Scientist: Which surface of the target does this nanobody cover?

Colleague: A mostly helical face of a DUF1127 domain-containing protein from Roseobacteraceae, where hydrophobic side chains lie among glutamates and neighbouring loops expose backbone. All structures and outcomes here are computed predictions about the interface, not measurements.

Scientist: The target is: MAQALNATTQTLGFADRFAEFRKNLADRWARYRVYQETLAELSHLDDRDLLDLGMSRSQIRQVALEAAYGN

The starting nanobody, numbered sequentially rather than by an antibody scheme, is: QVQLVESGGGLVRPGGSLRLSCAASGSDGILLVMGWYRQAPGKQRELVARINVLGTPDYADSVKGRFTISRDNAKNAVYLQMNSLKPEDTAVYYCNAIDLPYGRNEYWGQGTQVTVSS

Modelled complex:
């Protein structure tokens, strides 16, 4: 039981780690795209529109970073 | 599709407290601005409080010092602690959120009733 469980765990461990790596890479690209799109949208707003969203122009990079990566 | 669900409303006596909660689901990232508006019968909906993703709050003058907004970015949740409630605070309270990157999208909850009465 222990040897079979260890071999099964090691095999699932390789497959799980590879799937985890691919998922983590995809997740990082998705978060980067959220960051870039959010920053682009905020960068096109004038200062009045930013204040209407409750932020200043000095905050927009940090806002975009937190929106994308703060989870 | 972002959906907002409010909870925590109810009936309370003047001077009492309530805590409103709102949770968002379906967002790709953390919502940029979350907040609370309220609408009393026969009146226009008005901002109560809002908070950006960095935790910077903005309050209506009528609630400053009595209400506290906070958020949990990991849960995309926003909270409104309402202390020293007055009959004038009686209204339907709506959760609100604004998101990017797909253009400005504004979302509203269905509302929760807060009644402050003897």
């Amino acid at each position: 039981m222990a040897q079979a469980l260890n071999a099964t765990t090691q095999t699932l461990g390789f497959a799980d780690r590879f799937a985890e790596f691919r998922k983590n890479l995809a997740d990082r690209w998705a978060r980067y795209r959220v960051y870039q799109e959010t920053l682009a949208e905020l960068s096109h707003l004038d200062d009045r529109d930013l204040l209407d969203l409750g932020m200043s122009r000095s905050q927009i990079r940090q806002v975009a970073l937190e929106a994308a990566y703060g989870n | 599709q972002v959906q907002l669900v409010e909870s925590g409303g109810g009936l309370v006596r003047p001077g009492g407290s309530l805590r409103l909660s709102c949770a968002a689901s379906g967002s790709d990232g953390i919502l940029l601005v979350m907040g609370w508006y309220r609408q009393a019968p026969g009146k226009q909906r008005e901002l109560v409080a809002r908070i950006n993703v960095l935790g910077t709050p903005d309050y209506a003058d009528s609630v400053k010092g009595r209400f506290t907004i906070s958020r949990d970015n990991a849960k995309n949740a926003v909270y409104l602690q309402m202390n020293s409630l007055k009959p004038e605070d009686t209204a339907v309270y709506y959760c609100n959120a604004i998101d990017l990157p797909y253009g400005r999208n504004e979302y509203w909850g269905q509302g929760t009733q807060v009644t402050v009465s003897s």

What do L100V and P101G in its CDR3 do?

Colleague: Computed binding stays level, so the parent sequence, the best design so far, stands. The binder's Val100 keeps leucine's contacts with target Glu41 and Leu42 and adds Thr38. Gly101 gives up only faint contacts, which may be why proline isn't missed.

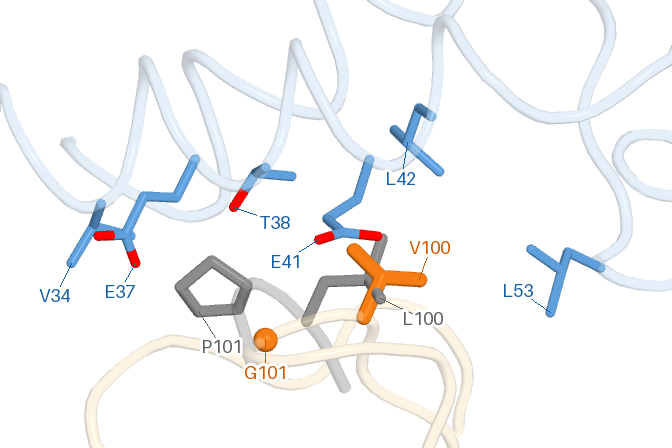
L100V and P101G near target Val34, Thr38, Glu41 and Leu42, with old side chains gray, new ones orange and target residues blue. Each close-up shows one of several predicted models, with close polar atoms joined by dashes; the description keeps to bonds found in a majority of the models.

Scientist: And I30V in CDR1, with N52R and L54N in CDR2?

Colleague: They come out far behind, with no reliable predicted placement. In the parent sequence, Ile30 rests on target Ala67 and Gly70, Asn52 hydrogen-bonds to target Gly54's backbone, and Leu54 covers target Gln59, Gln62, Val63 and Glu66. Making that leucine polar could be costly, but any of the changes may contribute.

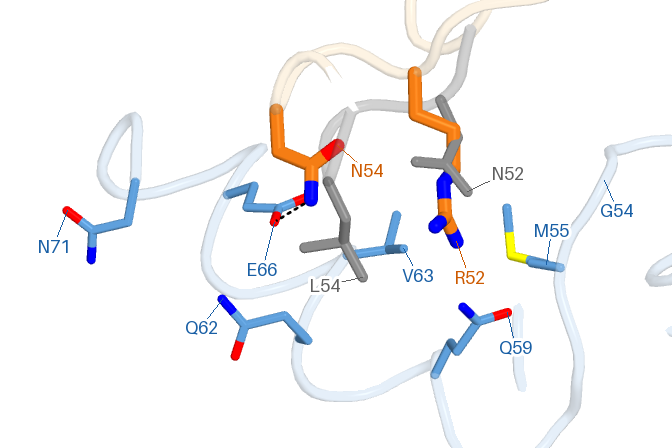
L54N and N52R near target Gly54, Gln62, Val63 and Glu66.

Scientist: What about L31P in CDR1?

Colleague: Predicted affinity increases, and this becomes the parent sequence. Neither residue holds a steady contact with the target, though binder Tyr102 now meets target Glu37. Proline restricts the backbone, so it may favor a useful loop shape.

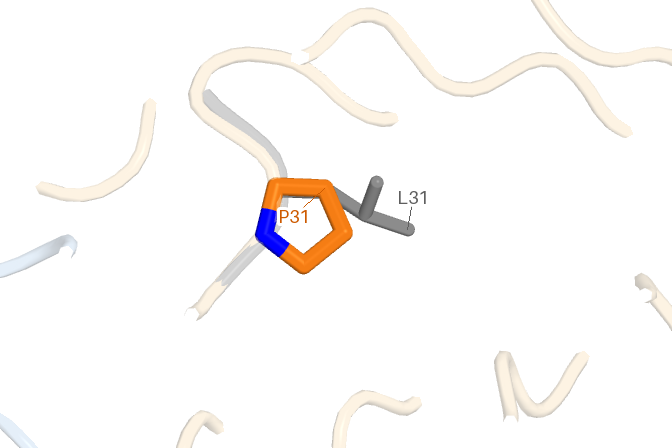
L31P, with no target residue close enough to draw.

Scientist: How does L32E in CDR1 fare with Y102R and G103P in CDR3?

Colleague: It is predicted to bind worse and is dropped. Leu32 lies against target Thr38, Leu42 and Val63; glutamate trades Leu42 for Ala67 and brings charge into a largely hydrophobic spot, probably a poor fit. Tyr102's packing on target Glu37 and Gly103's backbone hydrogen bond to target Glu41 also vanish, so the cause is unresolved.

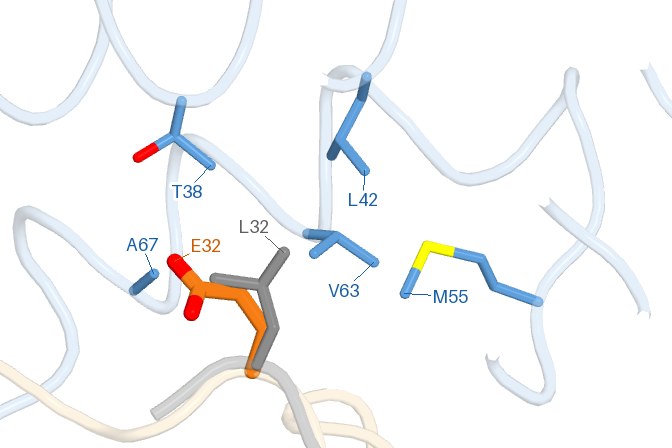
L32E near target Thr38, Leu42, Val63 and Ala67.

Scientist: What happens with L100N?

Colleague: It is predicted to be tolerated, without replacing the parent sequence. Asparagine only grazes target Glu41, and binder Leu32 and Tyr102 lose some packing too. The contacts don't explain why this costs so little.

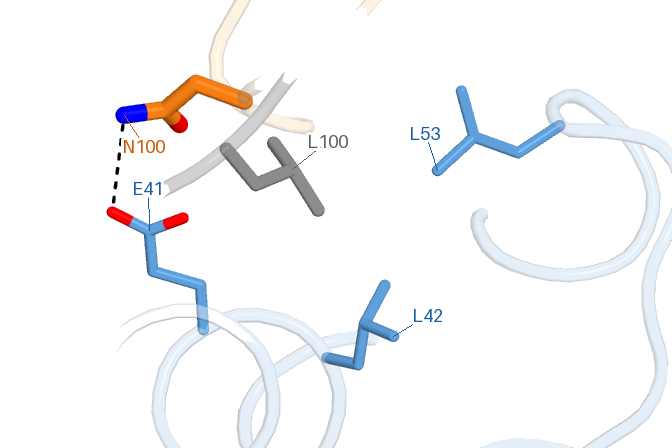
L100N near target Glu41, Leu42 and Leu53.

Scientist: And the round with L54K and T56V in CDR2?

Colleague: Computed binding goes down sharply, and no dependable pose emerges. Thr56 only brushes target Gln59, whereas Leu54 sits on the helix around target Val63. Losing leucine seems the likelier cause, even with target Glu66 nearby to attract lysine, but the changes aren't separated.

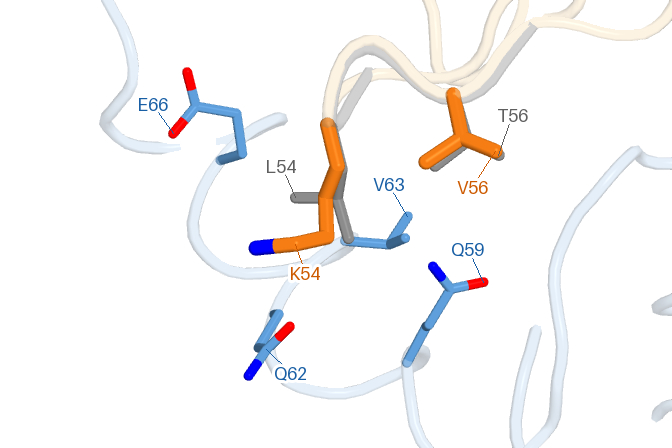
L54K and T56V laid onto the earlier pose, near target Gln59, Val63 and Glu66.

Scientist: What does L100I do?

Colleague: Predicted affinity is about the same, so leucine stays. Isoleucine keeps target Glu41 but loses Leu42, suggesting that the exact fit here matters little.

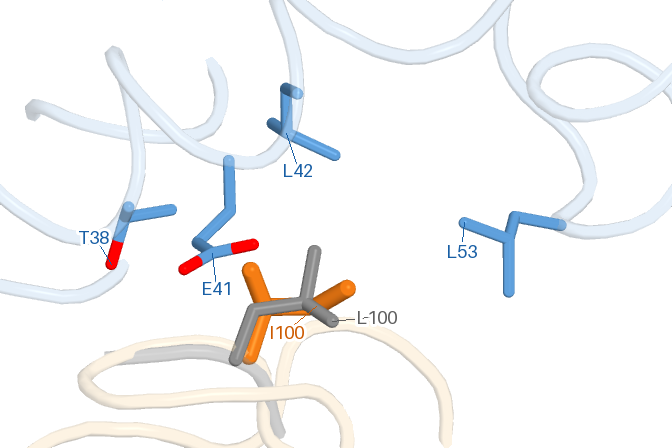
L100I near target Thr38, Glu41 and Leu42.

Scientist: How about D28S and I30Y in CDR1?

Colleague: The pair is predicted to be very damaging. Position 28 skims target Val34 either way. Tyr30 keeps the backbone hydrogen bond with target Ala67 and adds a bond to Gly70's backbone, but loses isoleucine's packing on Ala67, while binder Leu32 leaves target Val63. The ring may be too bulky to seat the loop well.

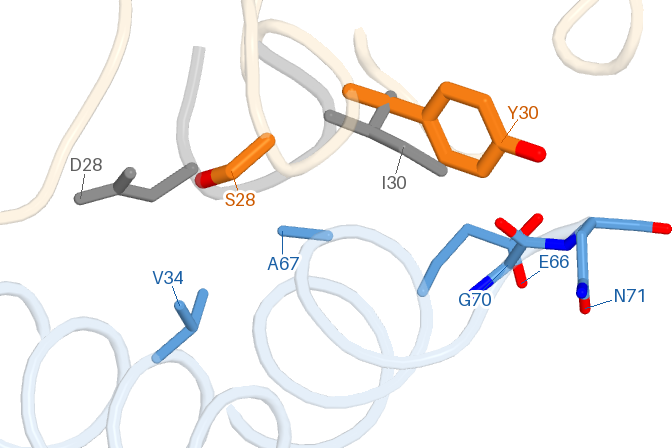
I30Y and D28S near target Val34, Ala67, Gly70 and Asn71.

Scientist: And V33A in CDR1 with R50G in CDR2?

Colleague: That comes out behind in the prediction. Alanine no longer reaches target Leu53, and glycine cannot replace arginine's hydrogen bonds to the backbone of target Leu51 and Asp52. Binder Leu32 shifts from target Thr38 and Val63 onto Leu53, apparently without making up the loss.

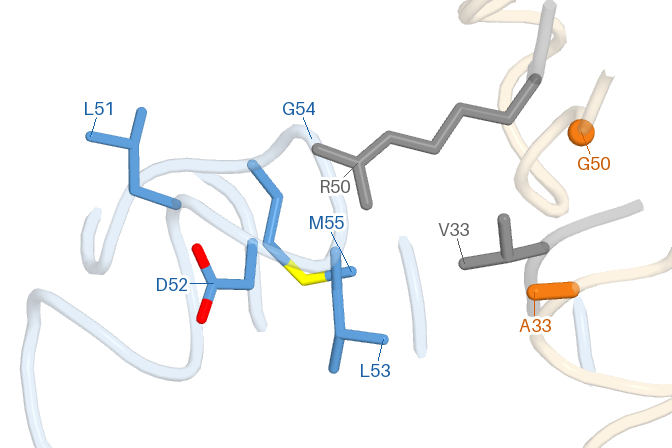
R50G and V33A near target Leu51, Asp52 and Leu53.

Scientist: What comes of L32T with P101R?

Colleague: Predicted affinity decreases greatly. The shorter Thr32 scarcely reaches target Val63, and binder Ile30 loses both its packing and its backbone bond with target Ala67. Arg101 keeps proline's contact with target Val34 and extends to Ala67. A loosened CDR1 is a plausible reason, though either change could cause it.

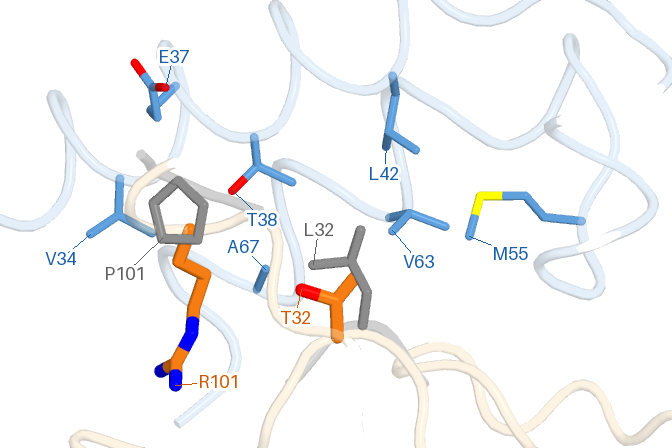
P101R and L32T near target Val34, Leu42, Val63 and Ala67.

Scientist: And I30S with P101R?

Colleague: This is predicted to bind far worse. Small, polar Ser30 keeps none of isoleucine's contacts, and binder Leu32 loses its packing as well. Arg101 forms a salt bridge with target Glu37, but that seems a poor exchange for the hydrophobic contacts.

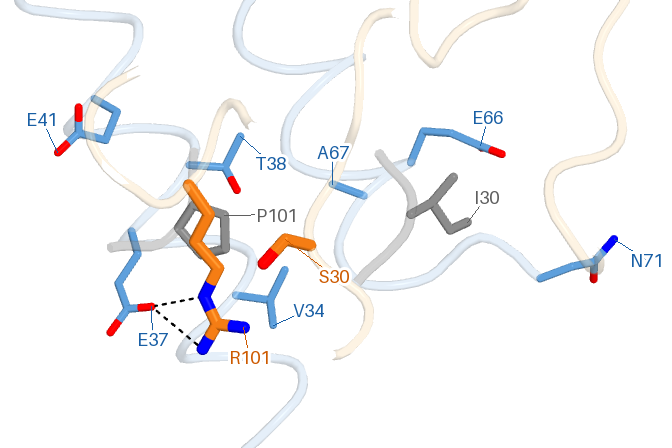
P101R and I30S near target Val34, Glu37, Ala67 and Asn71.

Scientist: What about V53D in CDR2 with Y102W?

Colleague: It falls far behind in the prediction, with no trustworthy arrangement of the complex. Binder Val53 lies against target Val63 and Glu66, where aspartate would face a hydrophobic side chain and a like charge. That is a likely problem, although the larger Trp102 near target Glu37 could contribute.

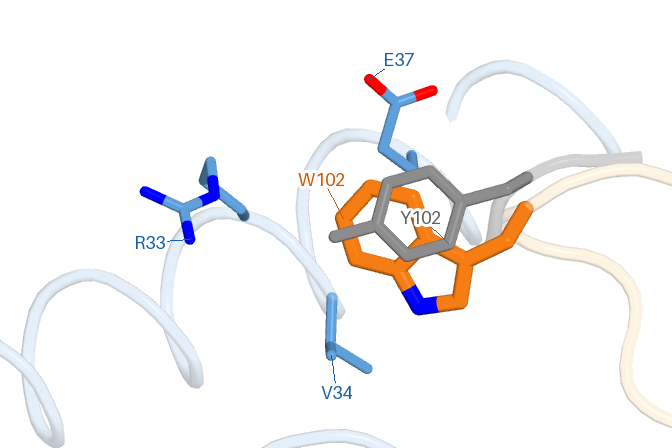
Y102W laid onto the earlier pose, near target Arg33, Val34 and Glu37.

Scientist: How does R104K in CDR3 do?

Colleague: Computed binding hardly moves, and arginine stays. It only brushes target Leu53, and lysine only brushes target Glu41, as might be expected of a peripheral position.

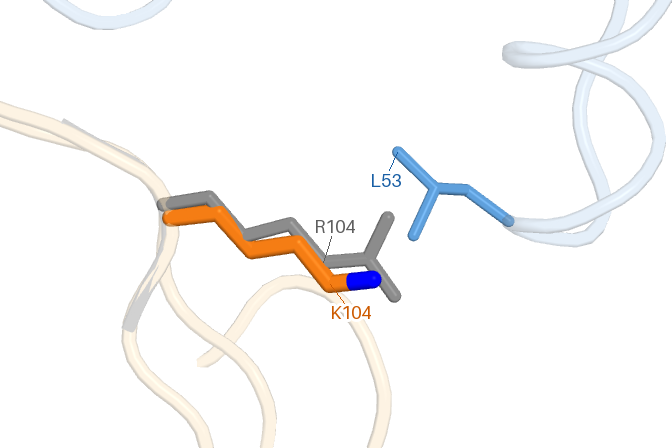
R104K near target Leu53.

Scientist: And L32Y?

Colleague: Predicted affinity decreases steeply, and the binder's placement becomes uncertain. This round isolates position 32. Leucine fits among target Thr38, Leu42 and Val63, where a larger ring with a hydroxyl probably cannot.

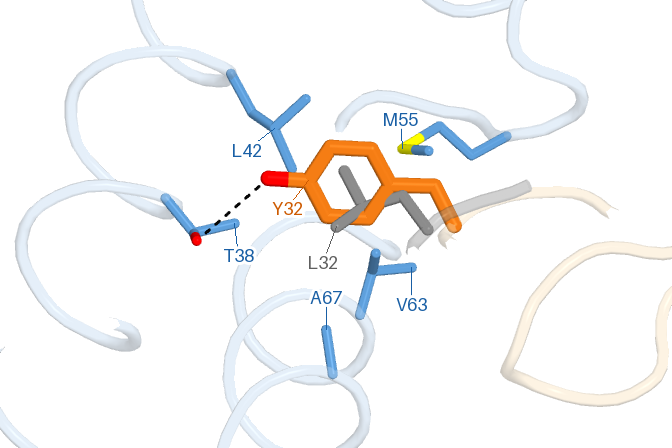
L32Y near target Thr38, Leu42, Met55 and Val63.

Scientist: What do T56M and P101R do together?

Colleague: They come out ahead in the prediction and join Pro31 in the parent sequence. Met56 lightly touches target Gly54 as well as Gln59, and Arg101 rests on target Val34 as proline does. Target Glu66 gains contact with binder Ile30 but loses binder Leu54, and binder Gly103 loses its hydrogen bond. These shifts don't clearly explain the gain, but the result suggests the earlier Arg101 pairs suffer mainly from their changes at 30 and 32.

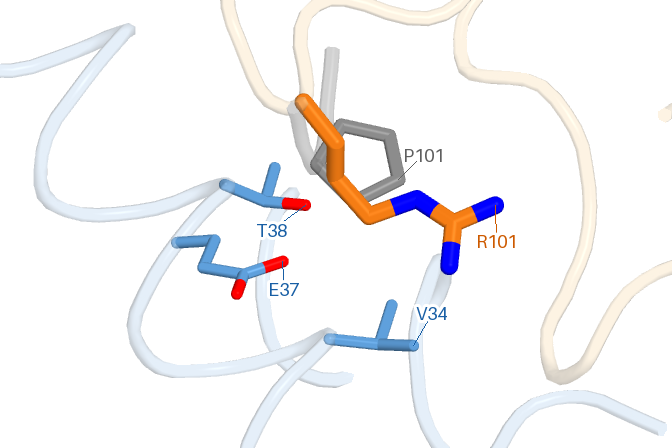
P101R near target Val34, Glu37 and Thr38.

Scientist: And N52Q, M56V and R101K?

Colleague: Computed binding goes up, and all three are kept. Gln52 preserves the hydrogen bond to target Gly54's backbone, Lys101 stays on target Val34, and Val56 has no lasting contact. Binder Leu54 regains target Glu66 and gives up Gln59. No single change can take the credit, though valine's presence here points further to L54K as the trouble in its earlier pairing.

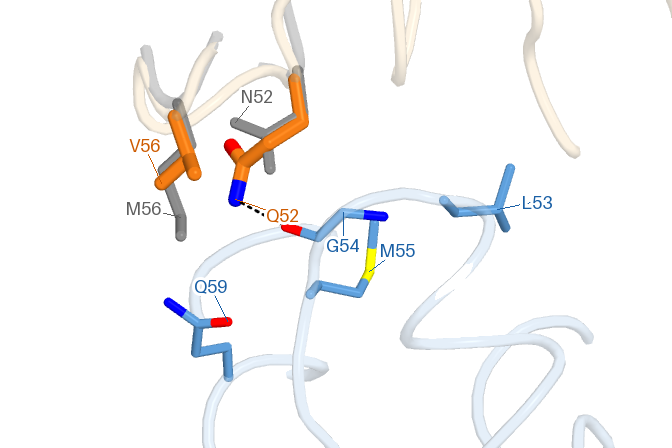
N52Q and M56V near target Leu53, Gly54, Met55 and Gln59.

Scientist: Which design is best overall?

Colleague: That one, carrying L31P, N52Q, T56V and P101K relative to the start. It is predicted to bind far better than the starting nanobody, with a confidently modelled interface.

Its sequence is: QVQLVESGGGLVRPGGSLRLSCAASGSDGIPLVMGWYRQAPGKQRELVARIQVLGVPDYADSVKGRFTISRDNAKNAVYLQMNSLKPEDTAVYYCNAIDLKYGRNEYWGQGTQVTVSS

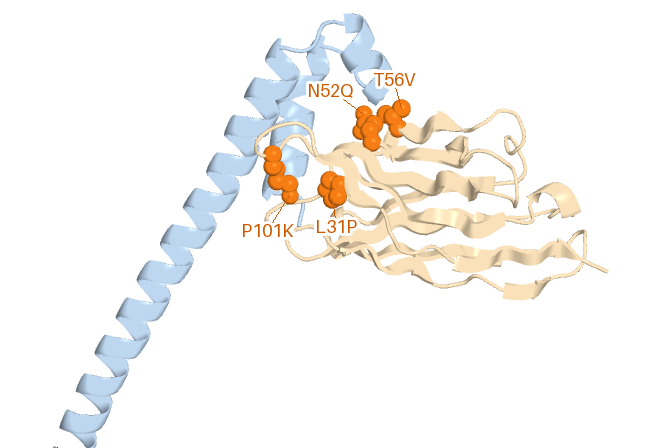
The final complex, with the target pale blue, the binder pale orange and side chains that differ from the start as orange spheres.

Scientist: So what does this target want from a binder?

Colleague: The predictions favor medium-sized aliphatic side chains at the heart of the interface: Ile30 against target Ala67 and Gly70, Leu32 against target Met55 and Val63, and Val53 and Leu54 against target Val63 and Glu66. The evidence is cleanest for Leu32, since the others only change alongside other residues. Around them, the favored design keeps Val33 on target Leu53, hydrogen bonds from Arg50 and Gln52 to the target backbone at Asp52 and Gly54, and one from framework Asn73 to target Glu66.

The predictions also favor proline at binder position 31, and Gln52, Val56 and Lys101 as a set. Position 100 tolerates several side chains, and 104 accepts either arginine or lysine. They disfavor designs that put charged, polar or aromatic residues at the central aliphatic positions, or trim 33 and 50 together, even when a new hydrogen bond or salt bridge appears in return.